User: How does this 68-residue minibinder sit on its target, a helix-turn-helix transcriptional regulator from Pseudomonadota?

Target: MNDSDSLPDPQATLDTFAALSQATRMDTVRLLVRHEPQGLPAGEIARRLEVPHNTLSTHLGVLSRAGLIHSQREGRSLIYRANLEHMLATVQFLIRDCCAGSSVVCDPLLASLTVPDCSASSTPCASQEPGSDD

Starting binder: PAELLARAFDPAEPRFREFASYYPGVPRPEDGRRLSPAERERRLEAARRDLRDLAMDLLEALERRRAQ

The predicted pose of the binder on its target:
């Protein structure tokens, strides 16, 4: 619970920028975000993006080391999923200062980019009541 | 949120410009290559567009989580 890093490490943030700043890697991340929560195996990613498997494997390694994706063995398949929390933190970091003098614009956008904390000991996410802390 | 997001990632903001310095095809000053101002602007706008698209995908993924 308290292992979630809510304060970005400056070096980790720069590593994230470098990892996202390549066309195939950006496309991979967006594809996996669109397939949340199921994820995709590497072969399907390579097929959909029309890139060679060995090229994709290198990019998946970069993305995984930056914490932007993760993989999990499911049966005989290795399934890749987006790390929504990390990606949201990155996007929030990028927009936080652009609205420094206009909290009316940025505060609602930043709130929209927040992942509900379903693993807390409070109310579950399904049928969430109004007024619950989010 | 899409309207608010269209105003995000201002090319003048330091954090966005740092991200964009890593973006493909935007050479850093230490590379010894320089882009024309117009070409640099095109590449910065491409970076801005890609970040907006990613943010929209993230918003949609969050909406799917909340609806479940």
């Amino acid at each position: 619970m308290n292992d979630s890093d809510s304060l970005p490490d400056p070096q980790a943030t720069l590593d994230t920028f470098a990892a996202l700043s390549q066309a195939t890697r950006m496309d991979t991340v967006r594809l996996l975000v669109r397939h949340e929560p199921q994820g995709l195996p590497a072969g399907e990613i390579a097929r959909r993006l029309e890139v060679p498997h060995n090229t994709l494997s290198t990019h998946l390694g970069v993305l995984s080391r930056a914490g932007l994706i993760h993989s999990q063995r499911e049966g005989r398949s290795l399934i890749y999923r987006a790390n929504l929390e990390h990606m949201l933190a990155t996007v929030q970091f990028l927009i936080r200062d652009c609205c420094a003098g206009s909290s009316v614009v940025c505060d609602p956008l930043l709130a929209s980019l927040t992942v509900p904390d379903c693993s807390a000991s409070s109310t579950p996410c399904a049928s969430q009541e109004p007024g619950s802390d989010d | 949120p899409a309207e608010l997001l269209a105003r995000a990632f201002d090319p003048a903001e330091p954090r966005f410009r740092e991200f964009a310095s890593y973006y493909p095809g935007v050479p850093r000053p230490e590379d010894g290559r320089r882009l024309s101002p117009a070409e640099r602007e095109r590449r910065l706008e491409a970076a801005r567009r890609d970040l907006r698209d990613l943010a929209m995908d993230l918003l949609e993924a969050l909406e799917r989580r909340r609806a479940q």

Advisor: All structures and binding outcomes here are computed predictions, not assay measurements. The binder uses two helices. On the first, A8, F9 and F19 meet the target's hydrophobic F17, L94 and I95, while binder R15 pairs with target D97. On the second, L54, L58 and L62 lie along target M26, V33, L88 and L113, and binder D57 forms salt bridges with target R30 and R34. This design begins as the current lead, against which each trial is compared.

User: Up, down, or flat: binding after changing the binder's F to Y at position 19, Y to E at 22, Y to F at 23 and A to V at 61?

Advisor: Down, by prediction. The original residues touch target F17, A18, S21 and L84. The variant cannot be placed reliably, and no single change can be blamed.

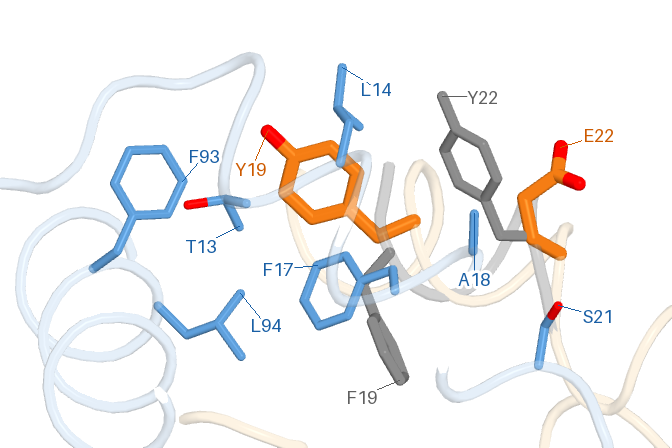
F to Y at position 19 and Y to E at 22 near target F17 and A18, with old side chains gray, new ones orange and target residues blue. Here and below, any dashes link polar atoms that lie close in one sampled model; the description keeps to bonds found in a majority of the models.

User: Suppose R to Q at position 7, F to N at 19, Y to W at 23 and P to D at 24 were present. Would this become a poorer binder?

Advisor: Yes, a poorer one is predicted. Polar N19 gives up the ring's contact with target F17, positions 23 and 24 leave target S21, and the binder shifts. Lost packing may be responsible, though the changes are not separated.

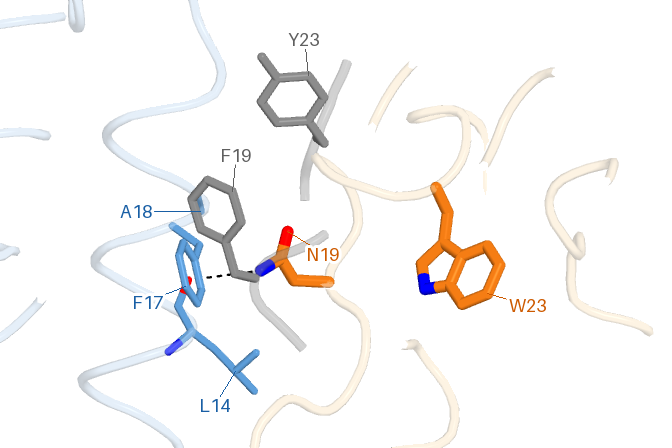
F to N at position 19 and Y to W at 23 near target F17, with the old binder overlaid on the new pose.

User: Would L to E at position 54 be considered affinity-maturing?

Advisor: No, it sharply erodes predicted affinity. Binder L54 rests against target M26 and R30, and with glutamate no dependable pose emerges. Despite the nearby arginine, this spot probably needs a hydrophobic side chain, since burying a charge is costly.

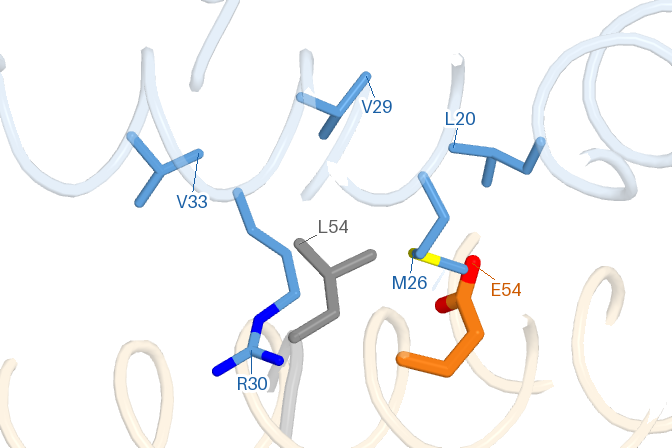
L to E at position 54, overlaid on the earlier pose beside target M26, V29 and R30.

User: Characterise the binding outcome of Y to H at position 22.

Advisor: Essentially unchanged binding is predicted. Tyrosine touches target F17 and A18, while the smaller histidine keeps only F17, suggesting the A18 contact is dispensable.

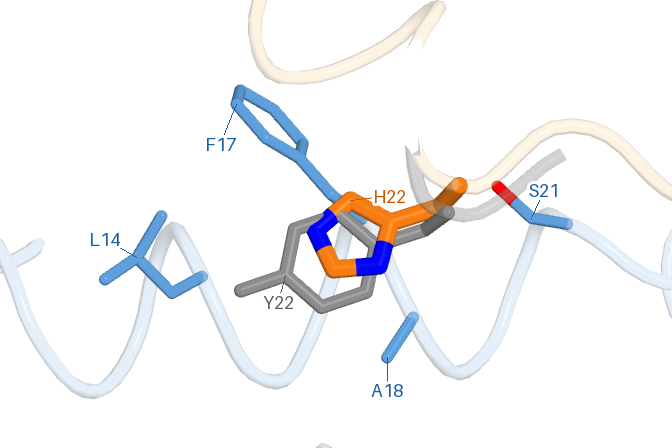
Y to H at position 22 near target F17 and A18.

User: Does binding survive Y to S at position 22 intact?

Advisor: Yes, about intact in the model. Serine loses both tyrosine contacts and only grazes target S21, while binder G25 gains a backbone hydrogen bond to that residue. Either this compensates or the ring contributes little.

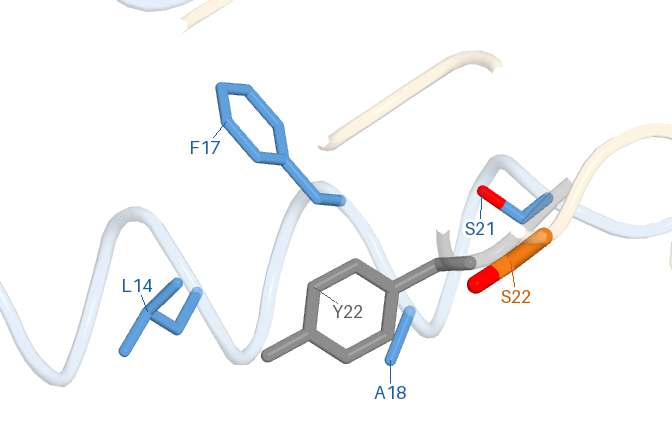
Y to S at position 22 near target F17 and S21.

User: Should D to Y at position 57 be avoided?

Advisor: Yes, predicted binding drops steeply. The aspartate pairs with target R30 and R34, and the tyrosine variant finds no reliable pose. Losing the negative charge, adding a bulky ring, or both could explain it.

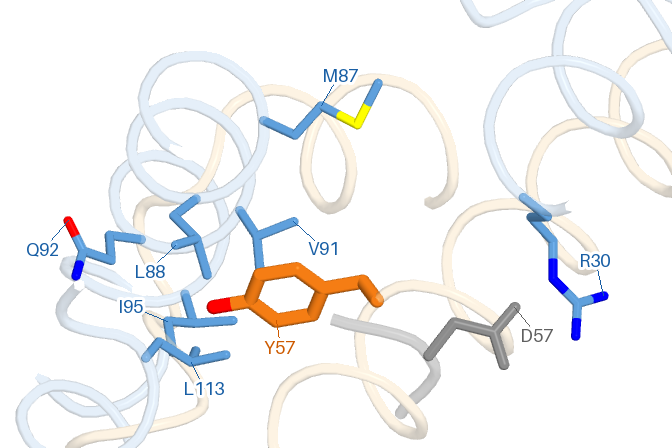
D to Y at position 57, overlaid on the earlier pose, with target R30, M87 and L88.

User: Up, down, or flat: binding after L to F at position 4?

Advisor: Flat, as modelled. Phenylalanine keeps leucine's contacts with target V105 and L109 and adds P108, without evident benefit. The starting design remains the current lead.

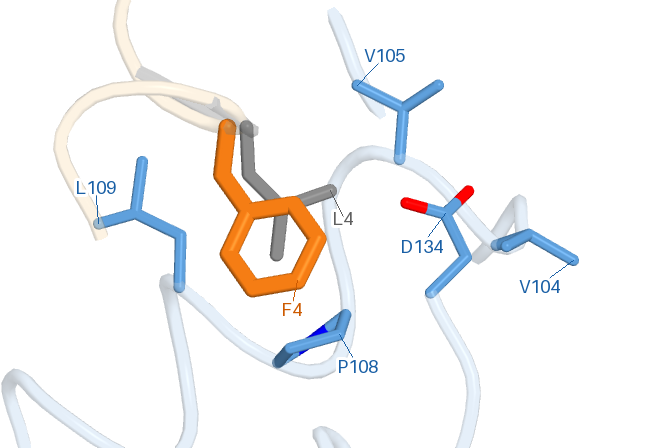
L to F at position 4 near target V105, P108 and L109.

User: Suppose D to E at position 10, P to L at 11, A to L at 47 and R to Y at 48 were present. Would this become a poorer binder?

Advisor: No, a far better one is predicted, and it becomes the current lead with all four changes. None of the old residues touches the target steadily. Now L47 reaches target L20 and S21, and binder L11 meets target C98. Binder Y48 only brushes target L94, and position 10 stays clear. The pose shifts, bringing binder F9 onto target V91 and binder F16 onto target F17. Broader hydrophobic packing plausibly helps, but this trial cannot apportion credit.

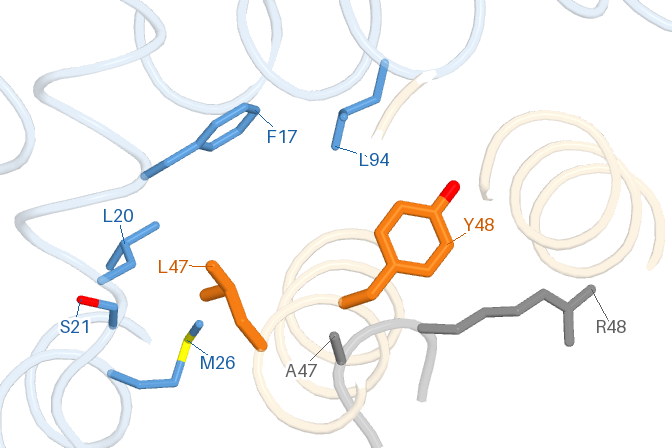
A to L at position 47 and R to Y at 48 near target L20, S21 and L94.

User: Would L to D at position 5, R to N at 15, F to W at 19 and E to Q at 30 together be affinity-maturing?

Advisor: No, they greatly erode expected affinity. The salt bridges from binder R15 and E30 to target D97 and R25 disappear, and position 5 scarcely reaches target L109. Binder W19 adds contacts with target T13 and F93, but the pose shifts and binder F9 leaves target V91 and L94. Any of these could contribute.

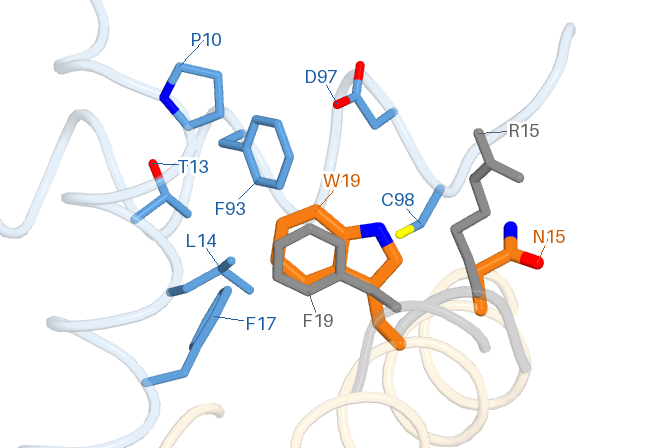
F to W at position 19 and R to N at 15 near target F17, F93 and D97.

User: Characterise the binding outcome of A to G at position 8, F to Y at 9, A to Y at 12 and L to A at 62.

Advisor: Severely impaired binding is predicted, with no trustworthy pose. In the current lead, A8 and F9 cover the patch around target I95, binder A12 touches target C98, and binder L62 sits among target L88, L113 and V115. Trimming the leucine could leave a gap and glycine could loosen the helix, but neither is tested alone.

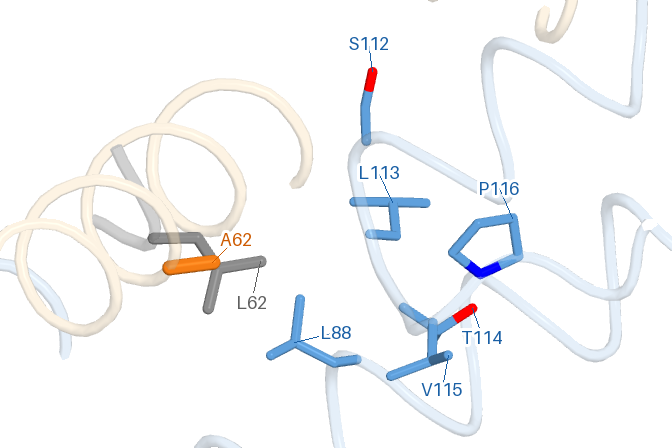
L to A at position 62 near target L88, L113 and V115.

User: Does binding survive V to T at position 26 intact?

Advisor: Yes, predicted binding holds. The valine's contact with target F17 fades with the more polar threonine, so this loop contact appears to carry little weight.

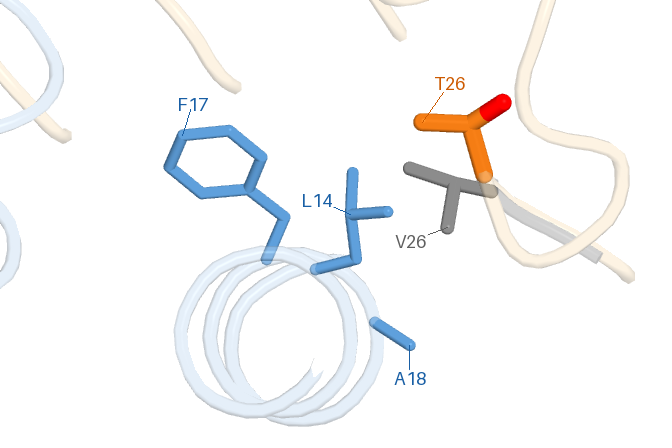
V to T at position 26 near target F17.

User: Should Y to W at position 23 be avoided?

Advisor: Not necessarily; it is predicted to be neutral. Both rings lie against target L14. Binder F19 loses its packing on target L14 and F17, and the contacts do not explain why that costs so little.

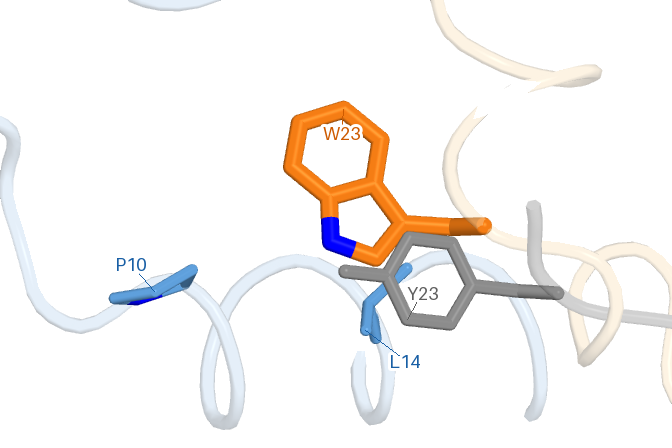
Y to W at position 23 near target P10 and L14.

User: Up, down, or flat: binding after E to M at position 30, L to Y at 51, D to E at 57 and L to Q at 59?

Advisor: Far down, by prediction. Position 30 loses its salt bridge to target R25, and position 59 loosens from target S112, although binder E57 keeps the arginine pairings. Position 51 trades target L94 for L20 and M26, which binder L47 and L54 respectively stop touching. The larger tyrosine may crowd its neighbours out, though its effect is not isolated.

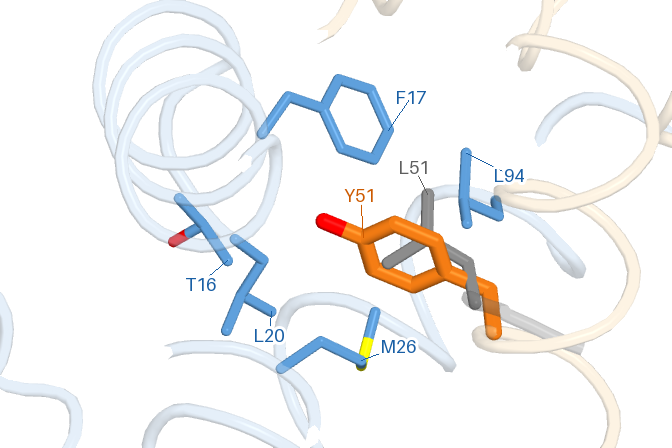
L to Y at position 51 near target F17, L20, M26 and L94.

User: Suppose L to F at position 4 were present, now in the current lead. Would it become a poorer binder?

Advisor: No, it is predicted to be about as good. Leucine rests on target L109, whereas phenylalanine merely skims it. Extra bulk here seems to offer nothing in either background.

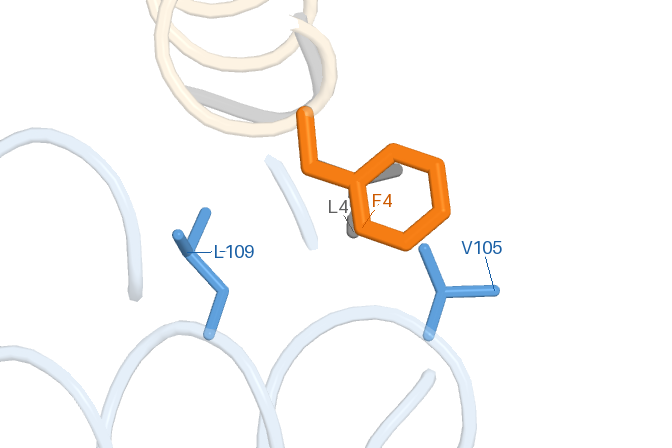
L to F at position 4 near target V105 and L109.

User: Would D to Q at position 53 be considered affinity-maturing?

Advisor: No, computed affinity stays flat. In the current lead, the aspartate hardly reaches target R30, so there is no salt bridge to lose. The longer glutamine leans on that arginine without apparent gain.

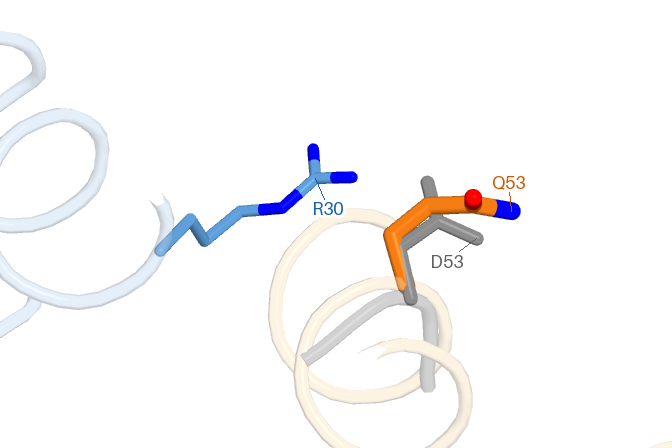
D to Q at position 53 near target R30.

User: Characterise the binding outcome of Y to F at position 23.

Advisor: Modelled binding is about unchanged. The ring still meets target L14, suggesting that the tyrosine hydroxyl is unnecessary.

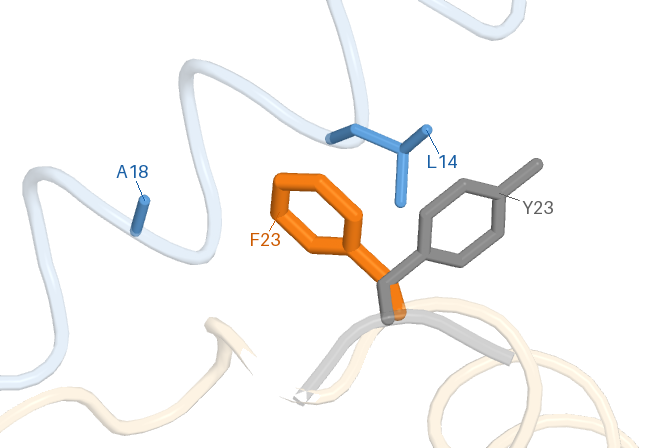
Y to F at position 23 near target L14 and A18.

User: Does binding survive A to I at position 20 intact?

Advisor: Yes, and it is predicted to improve, so the current lead now includes I20. Alanine makes no lasting contact, while isoleucine just reaches target L14 and F17. It may extend the hydrophobic surface or support neighbouring side chains, but such light contacts do not fully explain the gain.

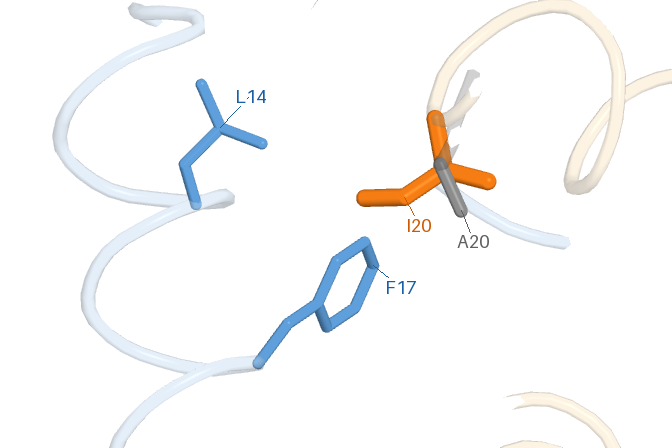
A to I at position 20 near target L14 and F17.

User: Should A to L at position 61 be avoided?

Advisor: Not necessarily; the prediction is neutral, and the current lead keeps alanine. Alanine grazes target V33, while leucine reaches target E36 and L84. Binder R64 loses its hydrogen bonds to the backbone of target V33 and R34, perhaps offsetting the new packing.

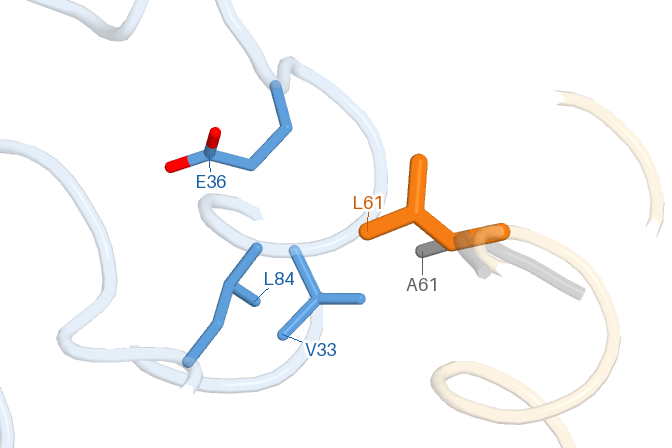
A to L at position 61 near target V33, E36 and L84.

User: Up, down, or flat: binding after L to A at position 47?

Advisor: Sharply down in the prediction, so leucine stays. It nestles against target F17 and L20, which alanine seems too short to reach. This lone reversal suggests that binder L47 supplies an important part of the earlier four-change gain.

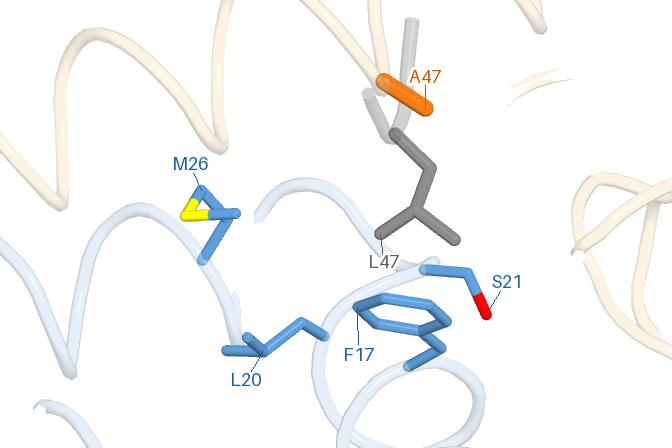
L to A at position 47 near target F17 and L20.

User: Which design is best overall?

Advisor: The one combining D to E at position 10, P to L at 11, A to I at 20, A to L at 47 and R to Y at 48. It is predicted to bind far better than the start, with a confidently modelled interface.

Final binder: PAELLARAFELAEPRFREFISYYPGVPRPEDGRRLSPAERERRLEALYRDLRDLAMDLLEALERRRAQ

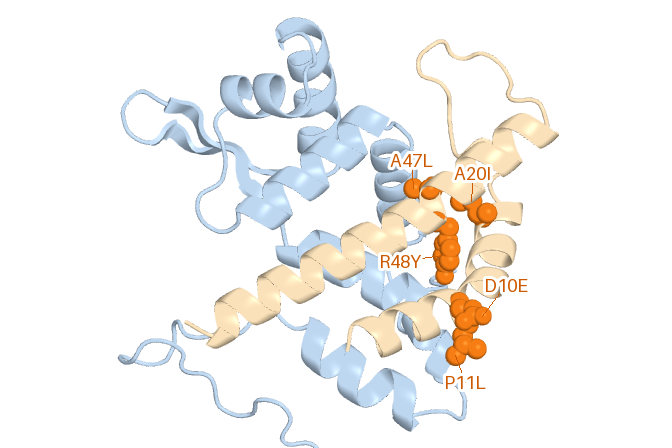
The final complex, with the target pale blue, the binder pale orange and changed side chains as orange spheres.

User: What does this target want from a binder?

Advisor: The predictions favor broad hydrophobic packing flanked by complementary charges. Single changes give the firmest guidance: leucine at position 47 against target F17 and L20, leucine at 54 against target M26 and V29, and aspartate at 57 facing target R30 and R34. Isoleucine is also favored over alanine at 20.

The binder's aromatic F9, F16 and F19 and aliphatic L51, L58 and L62 extend the packing, while its E30 and R65 pair with target R25 and E36. Their importance is less certain, resting on modelled contacts and, for some, grouped changes. Binder positions 4, 22, 23, 26, 53 and 61 tolerate the single changes tried, without gain.

The predictions argue against shrinking position 47 to alanine, putting an acid at 54, or replacing the acid at 57 with a bulky neutral ring.